# Mutating a minibinder against a DUF2190 family protein

The target is a DUF2190 family protein from Sporomusaceae.

Target sequence: MAKEFTFMQDDRSIDYTATADIVVGQVIPLGKICGIALTNIANGATGAVLLEGIGTCPSATGVNWGIGDELFWDDTANKITNVSTSNTHIGYAMNVKATADTTATVLLNY

Starting minibinder: MSRLKRRVIEWIDANAPGGLMAFYLWLRDNRGVSSMNAVKALSIRELIRYIREYRRDERAKAAQ

A model of the two together, with the target as the first chain:
């Protein structure tokens, strides 16, 4: 049987080639998951993008959630939300988020 | 235990209904997790799955 997976690295980040200018801390939809830019990355350049960790993001208001709830990135509003439609999985909630809270803590991707 | 898992457990203790102790007792009674050491041996994915199940059960009890 041919080898289907070749190990390259054991790391929390990947090399990502930007298709637009990216600033450090920017949330990047990668299709089915999100990554976090660890550096500024010029359009066409390659930089490190984080795939796991715990951090804070701007959050939608008017919705609430609790620890363990699945969260999504709204790339139009640049905020996390608990609404999946047209948004990308970003991870799971680590805190209880009240409707008025403008930030929330996320466990990235898992 | 990894640094990330330790942080996840700390967030569970701070944010789950009744904290880590209540979550552990629920795991013992409902999922066969028989000690706190067994809780700490769960993977991060298992911890997230179980916390979601625990919260679902707690919300169902509150609605009765």
């Amino acid at each position: 049987m041919a080898k289907e997976f070749t190990f390259m690295q054991d790391d929390r980040s990947i090399d990502y080639t930007a298709t637009a200018d990216i600033v450090v801390g920017q949330v990047i939809p990668l299709g089915k998951i999100c990554g976090i830019a660890l550096t500024n990355i010029a359009n066409g350049a390659t930089g490190a993008v984080l795939l796991e960790g715990i951090g804070t993001c701007p959050s939608a208001t008017g919705v609430n959630w609790g620890i363990g709830d699945e969260l999504f990135w709204d790339d139009t509003a640049n905020k996390i939300t608990n609404v999946s439609t047209s948004n990308t999985h970003i991870g799971y909630a680590m805190n209880v988020k009240a409707t008025a809270d403008t930030t929330a803590t996320v466990l990235l991707n898992y | 235990m990894s640094r990330l898992k330790r942080r996840v457990i700390e967030w569970i203790d701070a944010n789950a209904p009744g904290g880590l102790m209540a979550f552990y007792l629920w795991l013992r009674d409902n999922r066969g997790v028989s000690s706190m050491n067994a809780v700490k041996a769960l993977s991060i994915r298992e911890l997230i799955r179980y916390i979601r199940e625990y919260r679902r059960d707690e919300r169902a009890k509150a609605a009765q």

All structures and outcomes here are computed predictions, and none has been checked by experiment.

## 1. Arg7Gln + Ala22Gly

How does the binder fare with Arg7Gln in helix 1 and Ala22Gly in helix 2?

The candidate ranks better, and both mutations are carried forward. Gln7 only grazes the target's Ile54, as arginine did, and position 22 has no lasting target contact either way. The contacts do not explain the gain, and neither mutation can be credited alone.

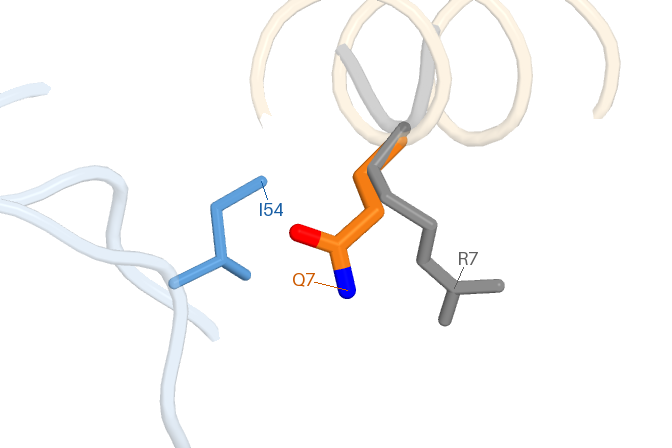
Arg7Gln beside target Ile54, with the old side chain gray, the new one orange and target residues blue. Dashes in these pictures mark polar contacts in a single prediction; the discussion ignores those that don't recur across predictions.

## 2. Leu4Arg

What follows from Leu4Arg in helix 1?

The predicted loss is large, so leucine stays. Leu4 nestles among the target's Glu52, Gly53, Ile54, Leu107 and Tyr110, whereas the arginine variant cannot be placed on the target with confidence. A long, charged side chain probably suits this mostly nonpolar patch poorly, despite the nearby glutamate.

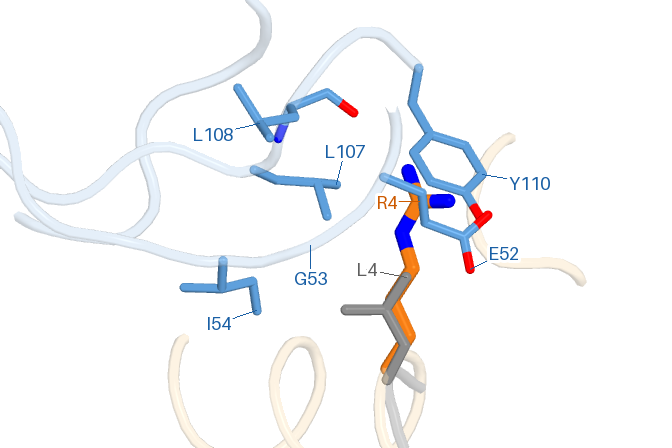
Leu4Arg, laid onto the earlier design's pose, with target Glu52, Gly53, Ile54, Leu107 and Tyr110.

## 3. Ala16His

What does Ala16His do in the loop after helix 1?

The modelled interface deteriorates sharply, and the mutation is dropped. Ala16 brushes the target's Ile67, but histidine yields no reliable binding arrangement. Its rigid, polar ring may fit badly here, though that is only an inference.

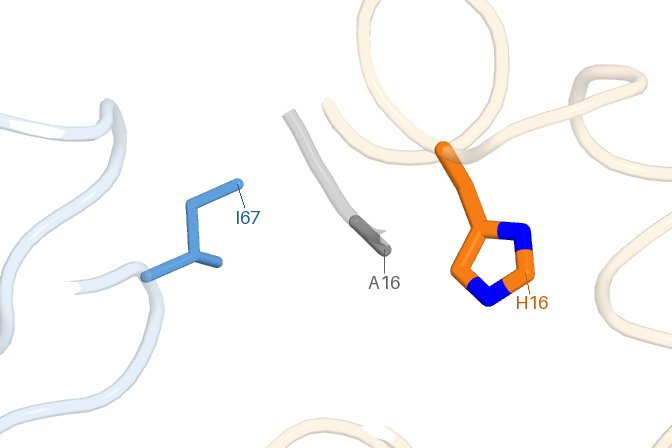
Ala16His near target Ile67.

## 4. Arg55His

How does Arg55His in helix 4 compare with the best design so far?

It ranks worse and is set aside. Arg55 lies along the target's Gly66 and Ile67, hydrogen-bonds to the Ile67 backbone and forms a salt bridge with Asp69. The shorter, mostly neutral histidine touches Gly66 and Val96 but makes neither polar link.

Binder Arg52 takes over the salt bridge, apparently without making up the loss. Binder Ile12 and Asn15 also leave target Ile67, and Asn15 loses its hydrogen bond to the Met94 backbone.

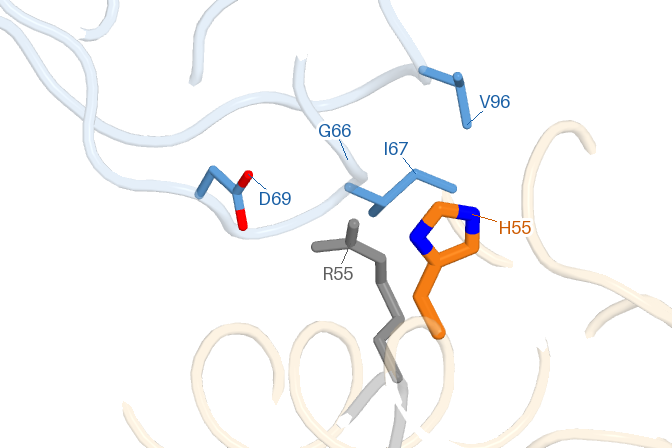
Arg55His with target Gly66, Ile67, Asp69 and Val96.

## 5. Leu4Tyr

What is the effect of Leu4Tyr in helix 1?

Predicted affinity decreases steeply, and Leu4 remains. Leucine's fit against the target's Ile54, Leu107 and Tyr110 gives way to an uncertain binding position. The ring's bulk or its hydroxyl could be responsible.

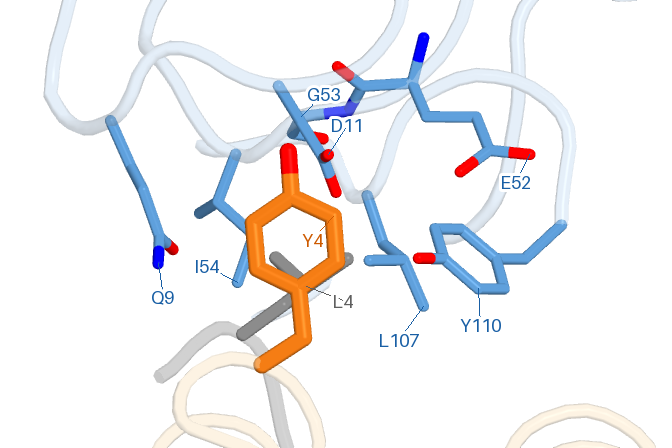
Leu4Tyr with target Glu52, Gly53, Ile54, Leu107 and Tyr110.

## 6. Leu4Phe

And Leu4Phe, which offers the ring without the hydroxyl?

This candidate also ranks far worse and is discarded. Again, no dependable arrangement emerges. Since phenylalanine is hydrophobic like leucine, the result suggests that size and shape matter at this patch, and that tyrosine's hydroxyl was not the whole problem.

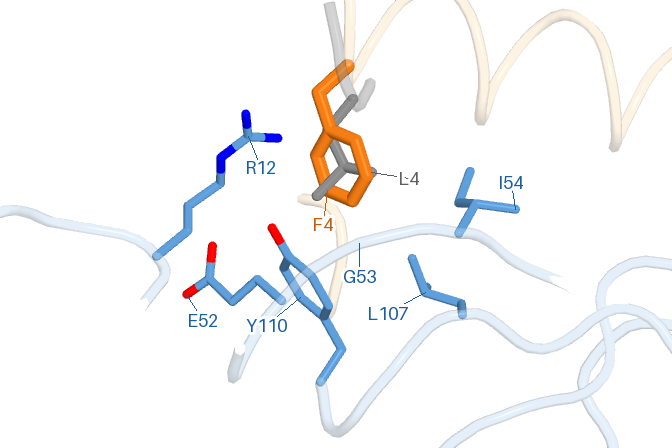
Leu4Phe with target Glu52, Gly53, Ile54, Leu107 and Tyr110.

## 7. Ala16Gly + Arg52Asn

What comes of pairing Ala16Gly in the loop with Arg52Asn in helix 4?

The result is a predicted loss, and neither is kept. Gly16 still skims the target's Ile67, and Asn52 preserves arginine's contact and backbone hydrogen bond with Gly68. Elsewhere, binder Trp11 parts from target Asn95. Glycine may loosen the loop, but the two effects cannot be separated.

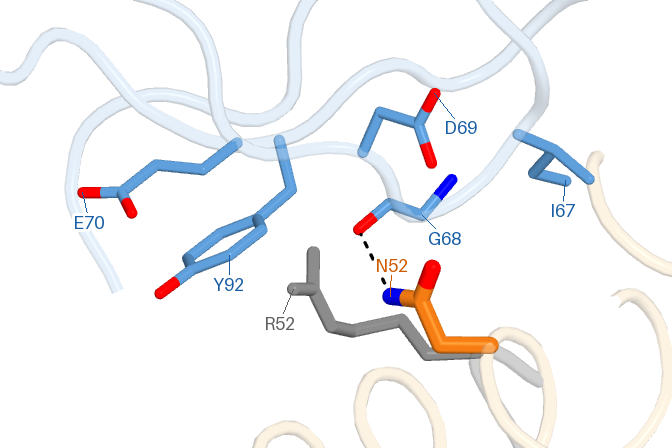
Arg52Asn with target Ile67, Gly68, Asp69 and Tyr92.

## 8. Trp11Arg

Where does Trp11Arg in helix 1 leave the design?

The modelled interface improves, making this the best design so far. Tryptophan rested against the target's Met94, Asn95 and Thr105, and arginine retains Met94 and Thr105. Its flexible stem may supply enough nonpolar contact while its charged tip reaches water, though the contacts alone do not account for the gain.

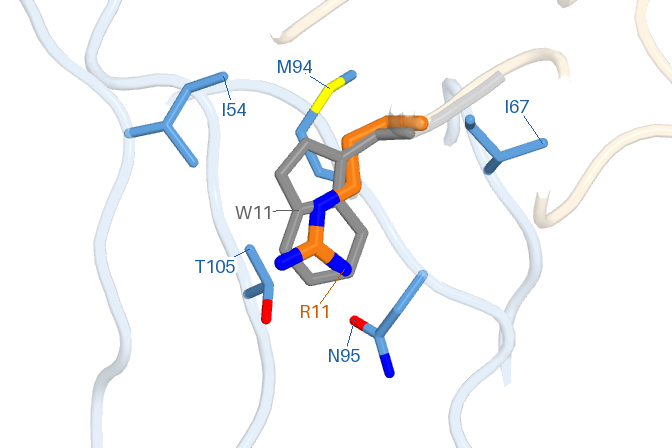
Trp11Arg with target Met94, Asn95 and Thr105.

## 9. Leu4His + Asn15Leu

What happens with Leu4His and Asn15Leu, at opposite ends of helix 1?

The modelled interface deteriorates severely, and both are dropped. His4 hydrogen-bonds to the target's Glu52 but abandons Ile54, Leu107 and Tyr110. Leu15 touches target Ile67, Asn95 and Val96, yet cannot make asparagine's hydrogen bonds to the Met94 and Val96 backbone.

Along the helix, binder Gln7 settles against Ile54, but Val8, Arg11 and Ile12 lose Met94, Thr105 and Ile67, respectively. The other results at position 4 make histidine a suspect, although it is not tested alone.

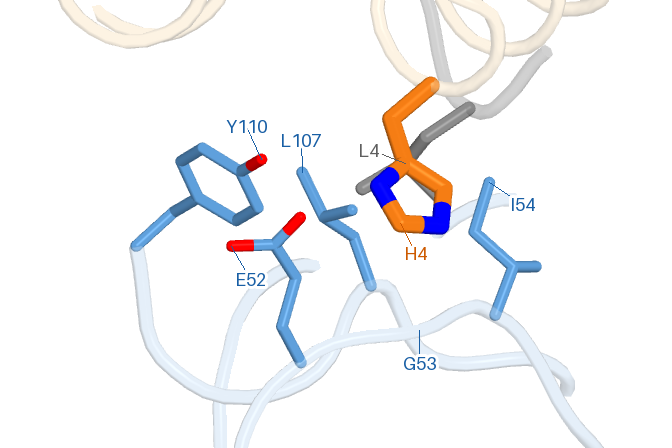
Leu4His with target Glu52, Gly53, Ile54, Leu107 and Tyr110.

## 10. Leu4Val

How does the smaller side chain of Leu4Val perform?

Predicted affinity decreases, so leucine is retained. Val4 keeps the target's Ile54 and Tyr110 and meets its Asp11, but loses Gly53 and Leu107. Valine seems too short to fill the site, although it costs less than the aromatic rings or arginine.

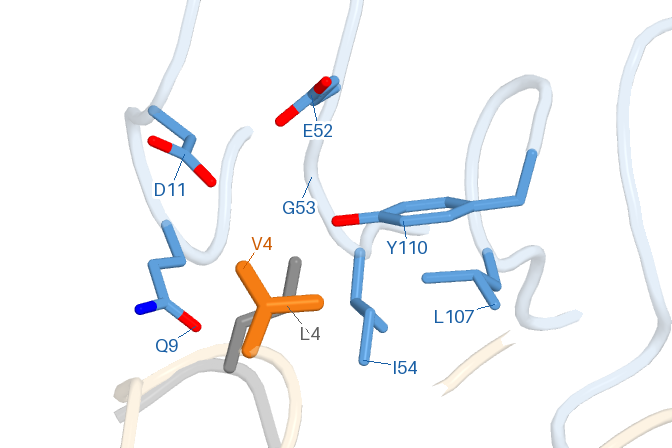
Leu4Val with target Asp11, Gly53, Ile54, Leu107 and Tyr110.

## 11. Gln7Phe

What does Gln7Phe change in helix 1?

It brings a large predicted loss, and Gln7 stays. Phenylalanine makes only the same glancing contact with the target's Ile54, while binder Val8 loses Met94 and binder Arg11 loses Thr105. The ring may disturb the seating of the helix without burying much surface in return.

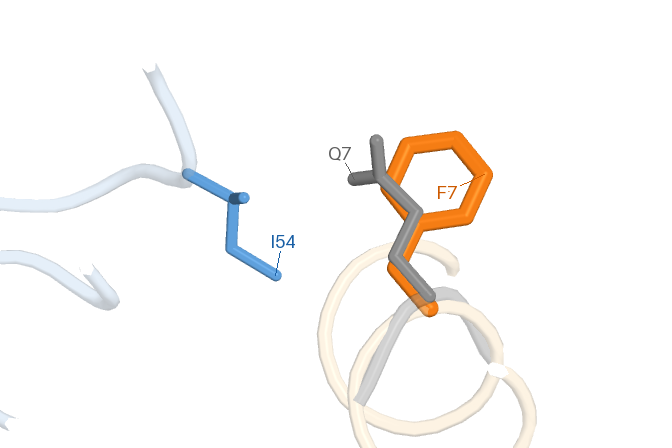
Gln7Phe beside target Ile54.

## 12. Asn15Met + Arg52Asn

How do Asn15Met in helix 1 and Arg52Asn in helix 4 fare together?

The candidate ranks about the same and is not adopted. Met15 gives up the backbone hydrogen bonds but lies against the target's Ile67, Asn95 and Val96. Asn52 keeps the bond to Gly68 and loses touch with Tyr92. Binder Gln7 gains contact with Ile54, while binder Arg11 leaves Thr105.

Nonpolar contact may offset the missing bonds. In this combination, at least, neither Asn15 nor Arg52 is essential.

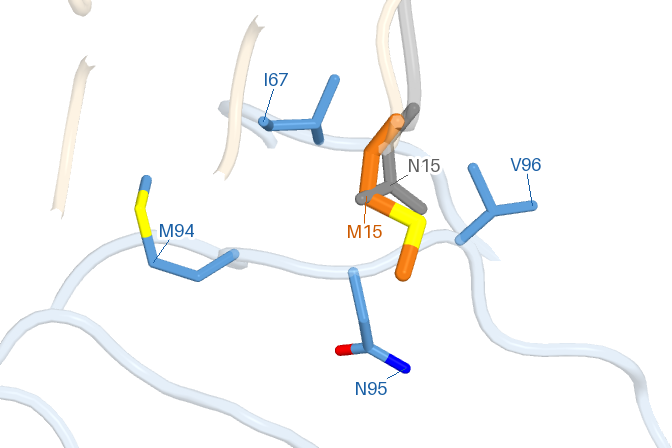
Asn15Met with target Ile67, Met94, Asn95 and Val96.

## 13. Ala16Leu

What difference does Ala16Leu make in the loop?

Predicted affinity is essentially unchanged, so alanine stays. Leu16 presses against the target's Ile67, which alanine only brushed. Binder Ile51 also reaches Ile67, but binder Ile12 loses it, suggesting an even trade. Because leucine is tolerated, size alone is unlikely to explain the histidine result.

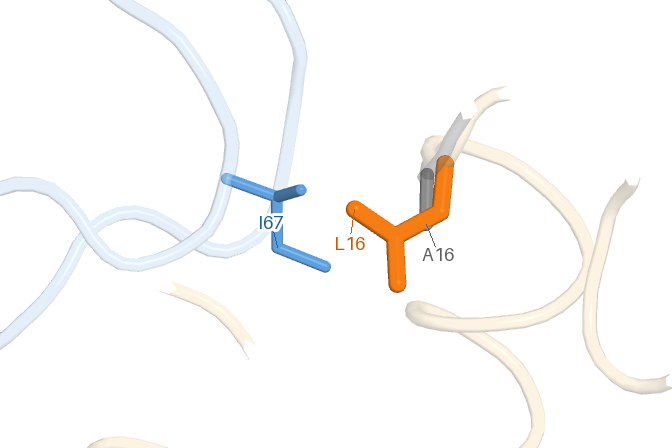
Ala16Leu near target Ile67.

## 14. Leu25Arg

What is the outcome of Leu25Arg in helix 2?

There is a predicted gain, and the mutation joins the best design so far. Neither leucine nor arginine holds a persistent contact with the target, so the interface offers no direct explanation. An effect on the binder's own fold or overall charge is possible.

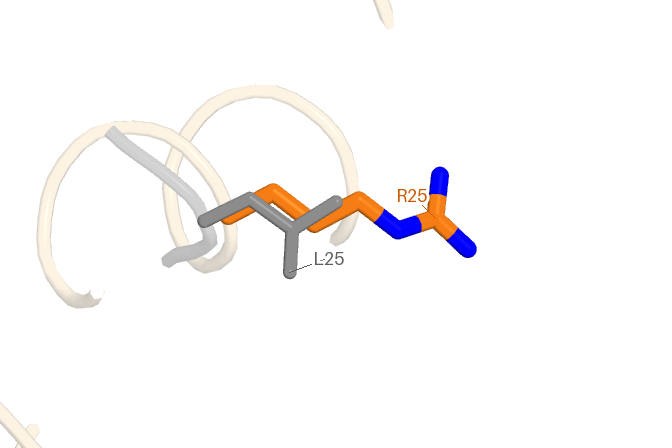
Leu25Arg, with no target residue close enough to draw.

## 15. Ile44Trp

How does the design respond to Ile44Trp in helix 4?

It ranks far worse, and Ile44 is kept. Isoleucine leans on the target's Tyr110. Tryptophan touches Leu107 as well, and binder Ile48 gains contact with Gly68. These additions do not explain the loss, though the large ring may crowd the patch that binder Leu4 also occupies.

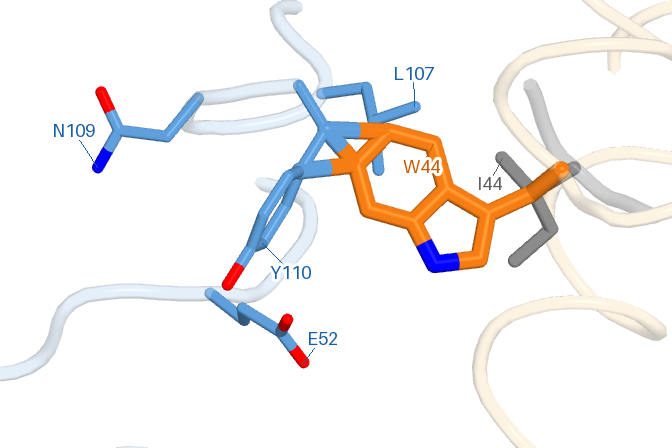
Ile44Trp with target Leu107 and Tyr110.

## 16. Ala16Ile + Arg55Trp

What results from Ala16Ile in the loop plus Arg55Trp in helix 4?

The modelled interface deteriorates, and neither is carried forward. Ile16 sits against the target's Ile67, which again gains binder Ile51 and loses binder Ile12. Trp55 covers target Gly66, Ile67 and Val96 but lacks arginine's backbone hydrogen bond and Asp69 salt bridge.

As with Arg55His, binder Asn15 loses Ile67 and its bond to Met94. That parallel points toward position 55, without clearing Ile16.

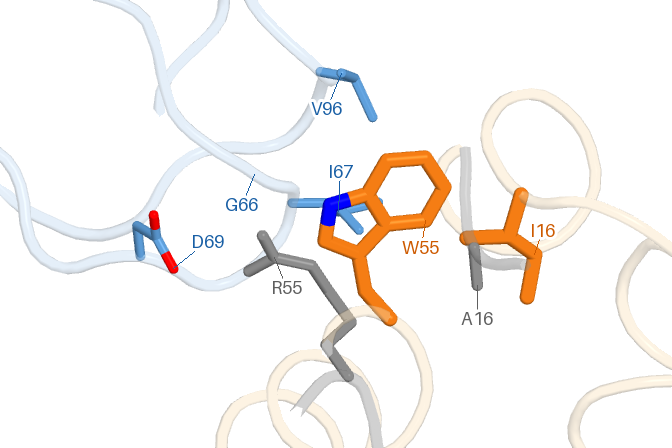
Arg55Trp and Ala16Ile with target Gly66, Ile67, Asp69 and Val96.

## The best design overall

Candidate 14 is the best, carrying Arg7Gln + Trp11Arg + Ala22Gly + Leu25Arg. It ranks far better than the start, and its interface is predicted with confidence. In this model, binder Gln7 rests against target Ile54, and binder Arg11 and Arg45 hydrogen-bond to the target backbone at Met94 and Tyr110, respectively.

Final sequence: MSRLKRQVIERIDANAPGGLMGFYRWLRDNRGVSSMNAVKALSIRELIRYIREYRRDERAKAAQ

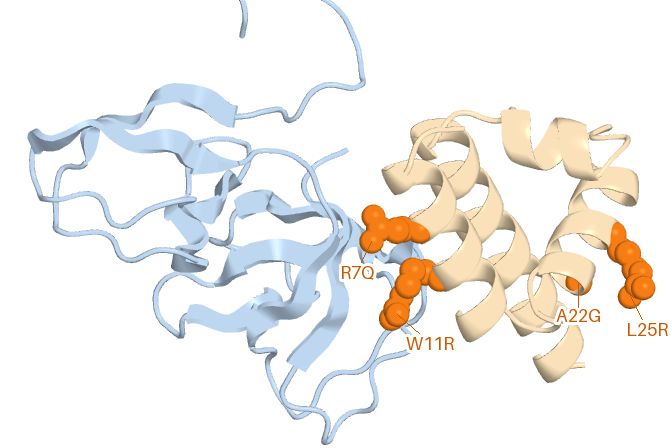
The final complex, with the target pale blue, the binder pale orange and side chains that differ from the start as orange spheres.

## What this target wants

The predictions favor medium-sized aliphatic side chains from helices 1 and 4 on the target's nonpolar surface. Binder Leu4, against Ile54, Leu107 and Tyr110, outranks every replacement tried, and Ile44 is preferred to tryptophan beside Tyr110. Binder Val8, Ile12 and Ile48, never mutated, extend this surface over the target's Met94, Ile67, Tyr92 and Leu107.

Around it, the models favor polar side chains that reach the target's backbone. Binder Arg55 bonds to Ile67 while pairing with Asp69, and arginine outranks tryptophan at position 11. Binder Asn15 and Arg52 also bond to backbone, but can be exchanged together for methionine and asparagine at little predicted cost. Position 16 accepts alanine or leucine, and Arg25 is favored away from the interface.

The predictions argue against aromatic rings at binder positions 4, 7, 44 and 55, arginine or valine at 4, and histidine at 16. Touching more of this target does not by itself raise predicted affinity.